The starting design was an 82-residue minibinder that lay with two helices against the HTH-type transcriptional activator mta from Bacillota. Every structure and outcome described here was computed, not measured.

Target sequence: MGMKVKEVAELIGVSIQTLHHYDQIGLLTPQETTDSGYRLYSEENLEQLQQILFFKELDFSLKEIKEIINSPSFNRREALLLQKKMLIEKRNRVDKMIETIDR

Starting binder sequence: SDEKKEIIRQIMAVMGRVPELEMKIANNGDEELPEEKRELRLLRKLLKQLFRMLFVGDPGEDPDLTEDDEAEMQRFLARLMQ

A model of the two together, with the target as the first chain:
């Protein structure tokens, strides 16, 4: 069901300290925190983490990201579809660079 | 909606230009490329405005932007959208 902080860090490529910081500032709150203090991240948490990292790559500050994601008009599905479109274009640029090296 | 679709088209146009500028500046280790560096700075700020317009409904405020900067950002965008 939920993933522990170390598993999330390894899967997504962020530090455990980064995940703790995001929780502390209310940017990414794990779905559950057990009585013994273990954070359990849901699939929705992982999607939000991916969104946070996407906006960070665009040079948004954490404060700006929090404002956008918490906006009443923020649409997670639209944001994910736009992110996908942008990643596909980035992949295409990288593919063209690789093709140039091969020839 | 048509408004959101247009904002997305603008985002994609800016995102196509930004990597070109980044690569040109990085490849020309020389100290000068002031017009390209200014365009990149303004396009990054424009990109933030577009994302805020799409997901928040307003472009936000940036105290570092002058009216001339805003006008130039719109001229850059218009060129990219041609």
């Amino acid at each position: 069901m939920g993933m522990k902080v170390k598993e999330v860090a390894e899967l997504i490529g962020v530090s455990i300290q980064t995940l703790h910081h995001y929780d502390q500032i209310g940017l990414l709150t794990p779905q559950e925190t057990t009585d013994s203090g273990y954070r359990l991240y849901s699939e929705e948490n992982l999607e939000q983490l991916q969104q946070i990292l996407f906006f960070k790559e665009l040079d948004f500050s954490l404060k700006e990201i929090k404002e956008i994601i918490n906006s009443p008009s923020f649409n997670r599905r639209e944001a994910l579809l736009l992110q996908k479109k942008m990643l596909i274009e980035k992949r295409n640029r990288v593919d063209k660079m690789i093709e140039t090296i091969d020839r | 909606s048509d408004e959101k679709k247009e904002i997305i088209r603008q985002i994609m146009a800016v995102m196509g230009r930004v990597p070109e500028l980044e690569m040109k500046i990085a490849n020309n280790g020389d100290e000068e490329l002031p017009e390209e560096k200014r365009e990149l700075r303004l396009l990054r700020k424009l990109l933030k405005q577009l994302f805020r317009m799409l997901f928040v409904g307003d472009p936000g405020e940036d105290p570092d932007l002058t009216e001339d900067d805003e006008a130039e950002m719109q001229r850059f965008l218009a060129r990219l959208m041609q």

Along the binder's first helix, Met12, Met15, Pro19 and Met23 followed a helical stretch of the target from Lys85 to Met97, while binder Lys4 paired with target Glu78. The second helix set Phe51, Phe55 and Val56 against a largely hydrophobic surface, including target Leu58, Phe60, Ile68 and the target's own Phe55. Beside them, binder Lys48 and Arg52 formed salt bridges to target Glu64 and Glu67. This was the first working design, the best so far, on which variants were built and against which they were judged.

The first variant combined Lys48→Phe and Phe55→His and was predicted to bind far more weakly. It could not be placed reliably on the target, so its contacts are unknown. The mutations removed a charge-pairing lysine and made a well-packed ring more polar, and either could have been costly.

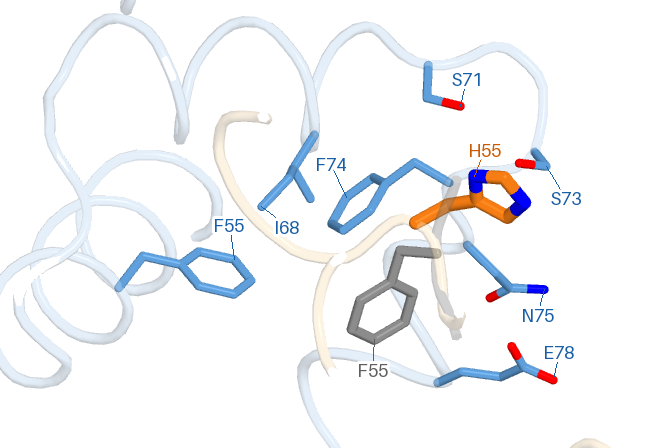
Phe55→His overlaid on the earlier pose near target Phe55, Ile68 and Phe74, with the old side chain gray, the new one orange and target residues blue. Throughout, dashed lines are the polar contacts of just the one model drawn; only those that persist from model to model count as bonds in the text.

The model said that Pro19→Asp, in the first helix, strengthened the interface, and the mutation was kept. Both residues rested against target Arg93, and binder Phe55 lost a backbone hydrogen bond to target Ser73, so the contacts show no obvious gain. Removing a proline may have eased the helix, and a negative charge should suit the neighboring arginine.

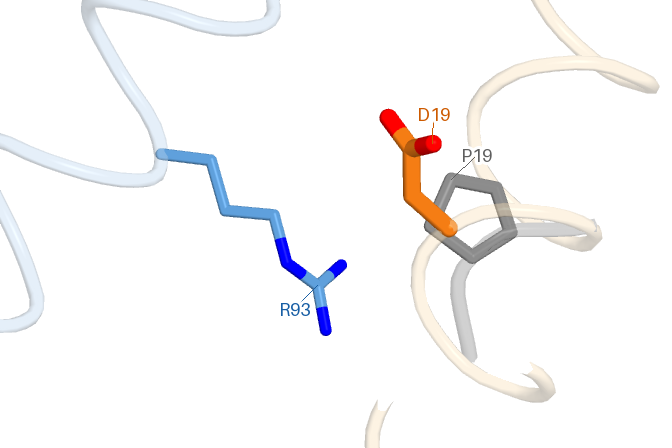
Pro19→Asp beside target Arg93.

For Asn27→Met, the predicted effect was negligible, and the working design stayed as it was. Farther along the first helix, the asparagine had no lasting contact, and methionine only grazed target Met97, apparently too little to matter by itself.

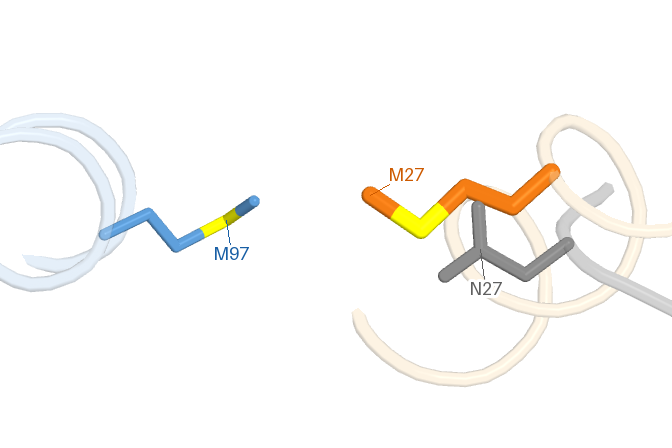
Asn27→Met near target Met97.

A variant with Met12→Asp and Val56→Ser was expected to bind more weakly. Asp12 traded methionine's packing against target Lys85, Met86 and Glu89 for a salt bridge to that lysine, while approaching the like-charged glutamate. Ser56 gave up valine's contact with target Ile68. The new charge pairs, including one from binder Arg44 to target Asp59, seemingly could not replace the packing.

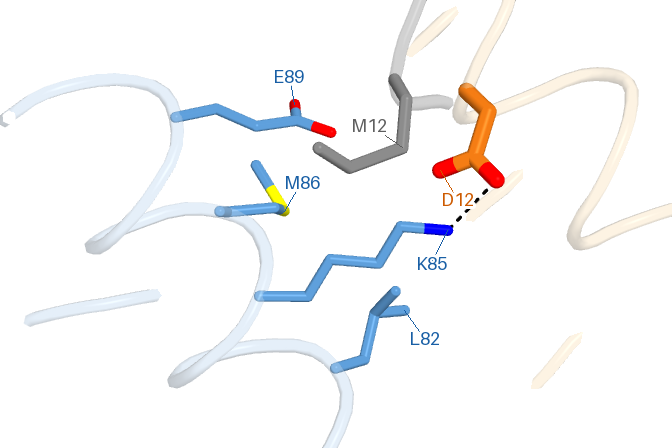
Met12→Asp among target Leu82, Lys85, Met86 and Glu89.

Asn28→Ser with Val56→Ser weakened the modelled interface. Position 28 had no persistent target contact either way, while Ser56 again left target Ile68 and merely brushed target Ser71 and Ser73. Two setbacks sharing this serine suggest that position 56 needs a nonpolar side chain, although it was never changed alone.

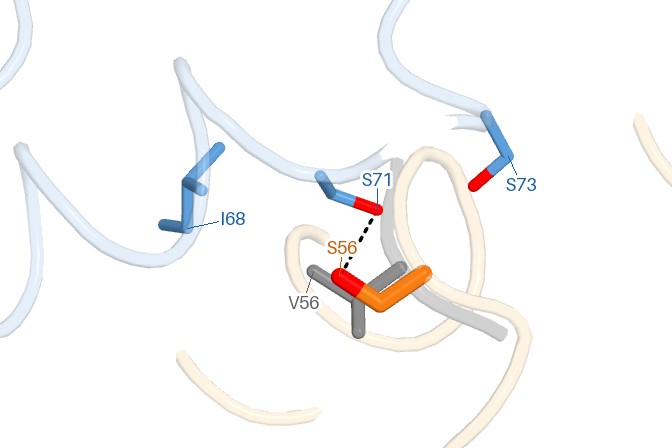
Val56→Ser with target Ile68, Ser71 and Ser73.

The computed verdict on Ile8→Met was neutral, and it was not adopted. The first-helix isoleucine had only skimmed target Leu82 and Lys85, so there was probably little to lose. Methionine found no regular partner, while binder Ile11 settled against target Leu82.

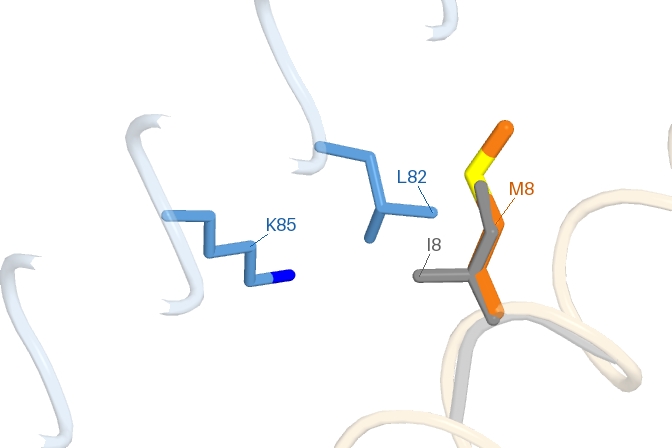
Ile8→Met near target Leu82 and Lys85.

With Lys48→Thr and Phe55→Tyr, the binder was predicted to hold less tightly than the working design. Threonine still touched target Phe60 but lost lysine's salt bridge to target Glu64 and its hydrogen bond to the backbone of target Asp59. Tyrosine retained phenylalanine's packing partners, making position 48 the likelier cause. Binder Lys4 and Phe51 also let go of target Glu78 and Leu82, respectively.

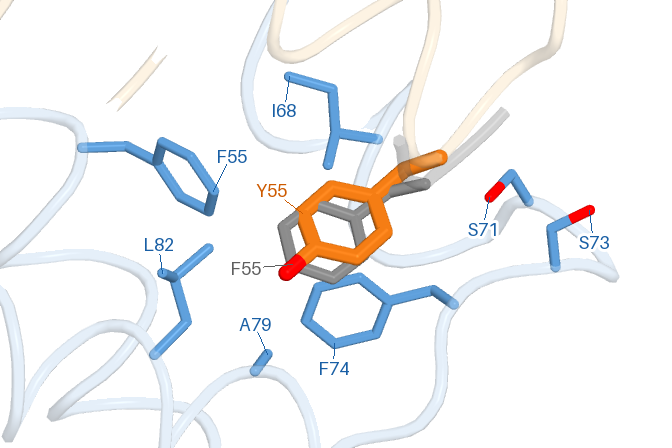
Phe55→Tyr among target Phe55, Ile68, Ser71, Phe74 and Ala79.

According to the model, Phe55→Leu alone weakened the interface. Leucine met the same target residues, Phe55, Ile68, Phe74 and Ala79, but the backbone hydrogen bonds with target Ser71 and Phe74 disappeared. Despite new contacts from binder Lys48 and Val56, the result suggests that a broad aromatic ring fills this site better.

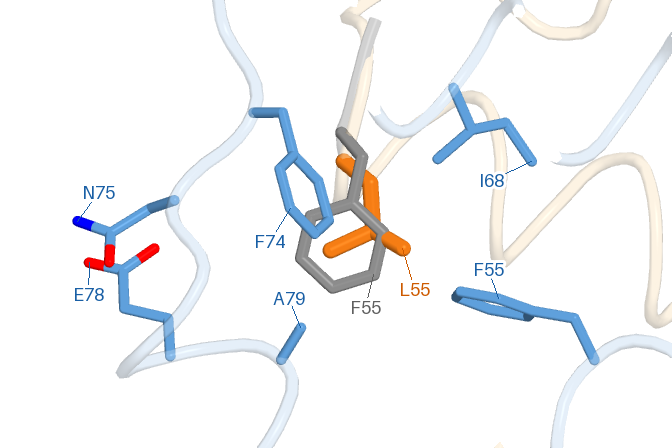
Phe55→Leu among target Phe55, Ile68, Phe74 and Ala79.

The pairing of Lys4→Leu and Arg52→Val was computed to be detrimental. Each helix lost a salt bridge, the first to target Glu78 and the second to target Glu67. Little came in return: Leu4 had no stable contact, and Val52, no longer reaching target Ile68, made only glancing contact with target Phe60.

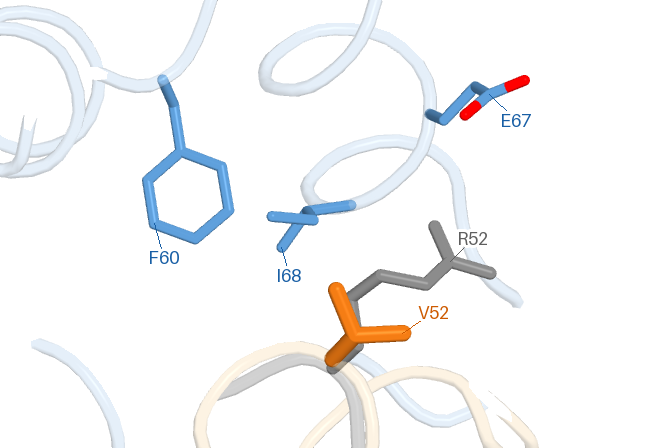
Arg52→Val with target Phe60, Glu67 and Ile68.

The variant carrying Glu20→Tyr and Arg52→Ile was predicted to bind about as strongly as the working design, which was retained. Position 20 hardly engaged the target in either form. Ile52 lost arginine's contacts but leaned on target Phe60, and binder Arg44 paired with target Asp59, gains that may have offset the loss.

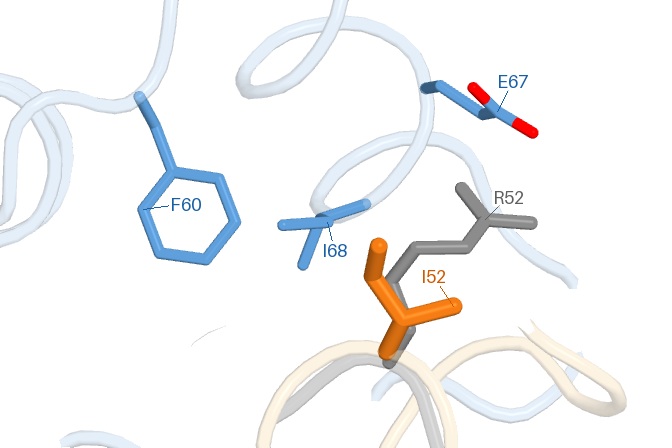
Arg52→Ile with target Phe60, Glu67 and Ile68.

The model indicated that Lys48→Ile greatly weakened the interface, and it gave no dependable arrangement for the complex. This single mutation isolated the lysine's importance. Isoleucine can neither pair with target Glu64 nor donate a side-chain hydrogen bond to the backbone of target Asp59, so those links probably help anchor the second helix.

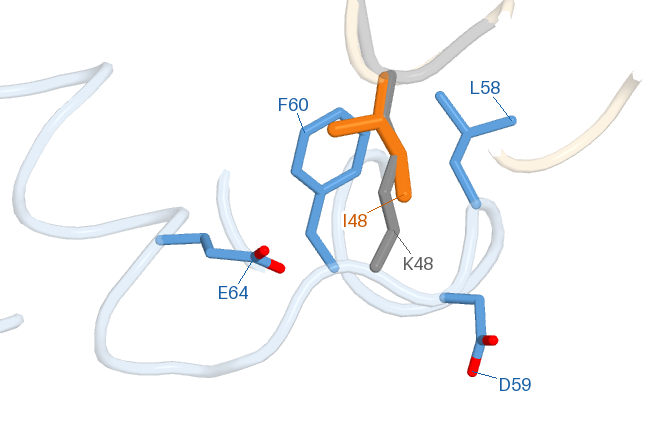
Lys48→Ile overlaid on the earlier pose beside target Leu58, Asp59, Phe60 and Glu64.

Asn27→Met together with Phe55→Tyr was predicted to be beneficial, and both entered the working design. Met27 now packed against target Met97, while Tyr55 kept the ring's hydrophobic neighbors and the backbone hydrogen bond to target Ser71. Binder Arg44 engaged target Glu57 and Asp59, though binder Phe51 and Arg52 shed some packing. Since Met27 alone had been neutral, the benefit likely came from tyrosine or from the combination.

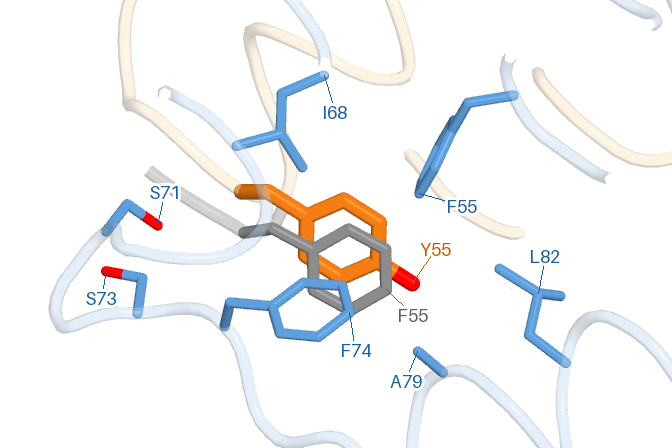
Phe55→Tyr surrounded by target Phe55, Ile68, Ser71, Phe74 and Ala79.

With Ile11→Val and Phe51→Ile, expected binding was about the same, and neither was kept. Val11 preserved the contact with target Met86. Ile51 touched target Phe55 and Phe60, whereas the ring had spanned target Phe54, Phe55, Leu58 and Met86. The contacts do not explain why that narrower reach was tolerated.

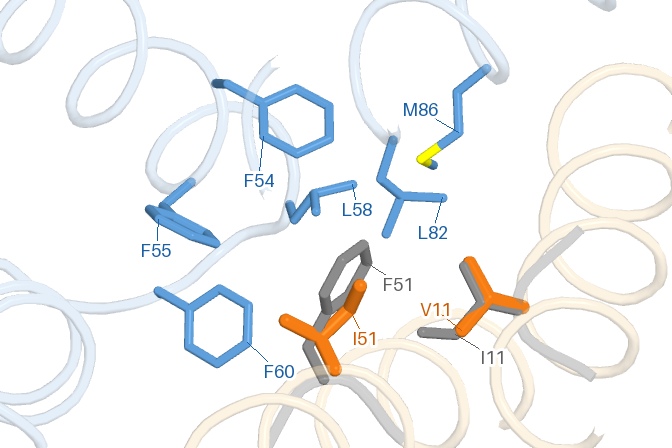
Phe51→Ile and Ile11→Val with target Phe54, Phe55, Leu58, Phe60 and Met86.

Leu47→His plus Tyr55→Leu sharply weakened the modelled interface. On the second helix, Leu47 had rested on target Leu58, which the more polar histidine scarcely reached. Leu55 again lacked the backbone hydrogen bond to target Ser71, and first-helix contacts were reshuffled. Leucine had already fared poorly at position 55, and histidine may have compounded the damage.

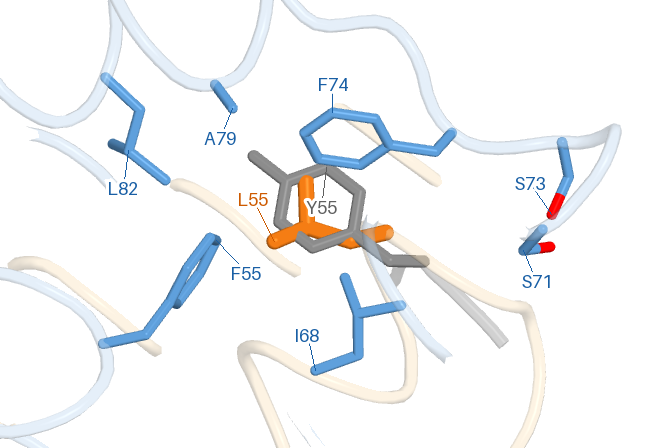
Tyr55→Leu among target Phe55, Ile68, Ser71, Phe74 and Ala79.

For Phe51→Tyr with Leu54→Pro, the computed verdict was unfavorable. Tyr51 extended its packing to target Phe60 and Leu82, but binder Arg44 lost its polar links and binder Tyr55 parted from target Phe55. Proline lacks the backbone hydrogen that helices rely on, so distortion of the second helix is a plausible cause.

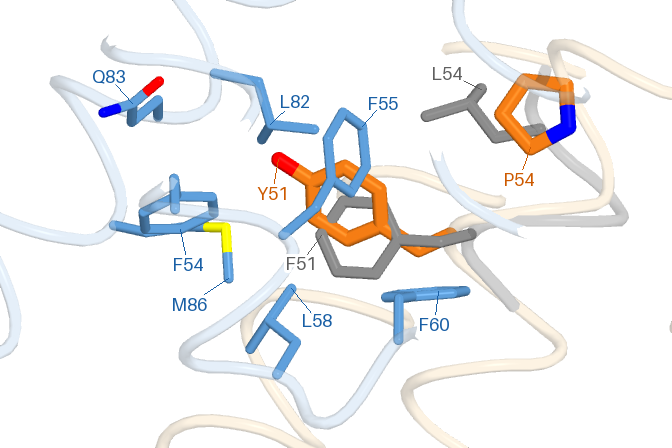
Phe51→Tyr and Leu54→Pro with target Phe54, Phe55, Leu58, Phe60, Leu82 and Met86.

A binder with Gly16→Ser and Tyr55→Trp was predicted to bind more weakly. Ser16 gained a hydrogen bond to target Arg93, and Trp55 added one to target Glu78 while keeping tyrosine's partners. Only binder Arg44's bond to the backbone of target Glu57 was lost. These contacts leave the decline unexplained, though tryptophan may be too bulky here.

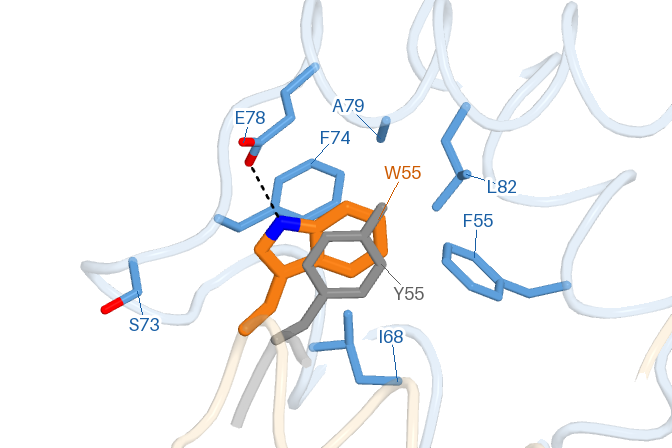
Tyr55→Trp among target Phe55, Ile68, Phe74, Glu78 and Ala79.

In the model, Gly16→Pro and Arg44→Gly left interface strength about unchanged, and the working design stood. Pro16 lay against target Arg93, while Gly44 gave up the links to target Glu57 and Asp59, and binder Met27 slipped off target Met97. Either the new packing compensated or those contacts contributed little.

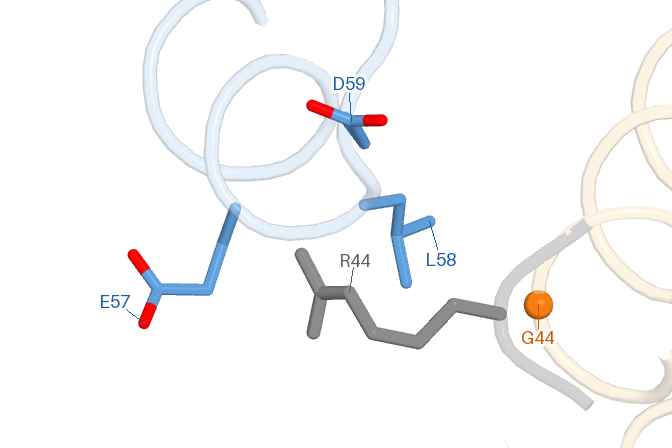
Arg44→Gly beside target Glu57, Leu58 and Asp59.

Arg44→Tyr alone was predicted to be inconsequential and was set aside. Tyrosine exchanged arginine's hydrogen bond and salt bridge for packing against target Leu58. Together with the glycine variant, this suggests that the charge at position 44 was dispensable, unlike the lysine one helical turn away.

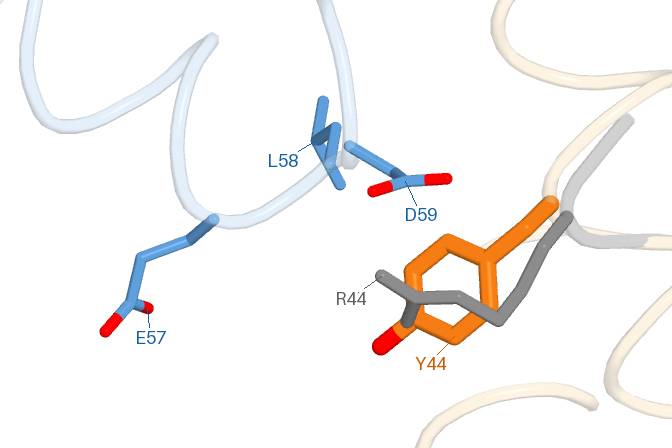
Arg44→Tyr beside target Glu57, Leu58 and Asp59.

The variant with Met15→Ser and Val56→Leu was predicted to bind more strongly, and both mutations were kept. Leu56 maintained the contact with target Ile68 and also reached target Glu67, whereas Ser15 largely withdrew from target Met86. Binder Arg52 moved from target Glu67 to Phe60, and binder Met23 and Phe51 gained packing on target Arg93 and Leu82, respectively. Leucine's longer reach is a reasonable explanation, but neither mutation was tested separately.

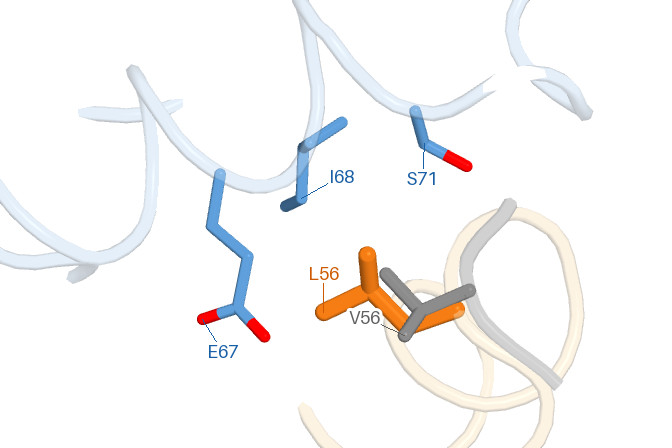
Val56→Leu with target Glu67, Ile68 and Ser71.

That variant was the best overall, carrying Met15→Ser, Pro19→Asp, Asn27→Met, Phe55→Tyr and Val56→Leu. Its predicted binding was far better than the starting design's, and its interface was modelled with confidence, now including a salt bridge from binder Asp19 to target Arg93.

Final binder sequence: SDEKKEIIRQIMAVSGRVDELEMKIAMNGDEELPEEKRELRLLRKLLKQLFRMLYLGDPGEDPDLTEDDEAEMQRFLARLMQ

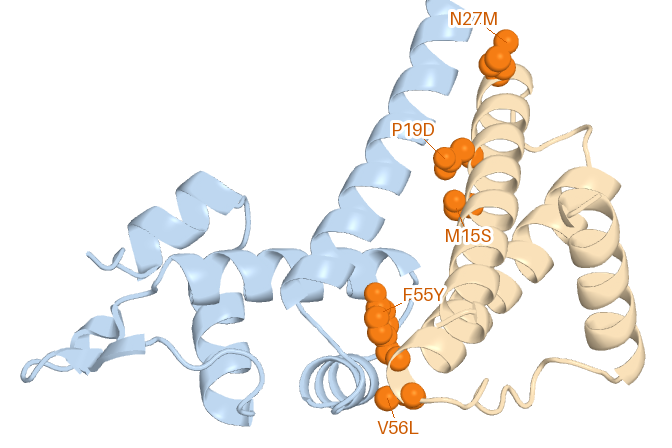
The final complex, with the target pale blue, the binder pale orange and side chains that differ from the start shown as orange spheres.

For this target, the predictions favored a second helix that combined hydrophobic packing with a polar anchor. That meant lysine at 48 to meet target Asp59 and Glu64, an aromatic ring at 55, preferably tyrosine, and a nonpolar residue such as leucine at 56 against target Ile68. Binder Leu47 and Phe51 covered the patch around target Leu58, with isoleucine also tolerated at 51. Position 44 was permissive, and 52 accepted arginine or isoleucine. On the first helix, the favored design had aspartate at 19 facing target Arg93, methionines at 12, 23 and 27 along the target helix, and Lys4 paired with target Glu78.

The predictions argued most directly against replacing binder Lys48 or putting leucine at 55. With less certainty, because the mutations came in pairs, they also disfavored serine at 56, aspartate at 12, histidine at 47, proline at 54, histidine or tryptophan at 55, and removing the charges at 4 and 52 together.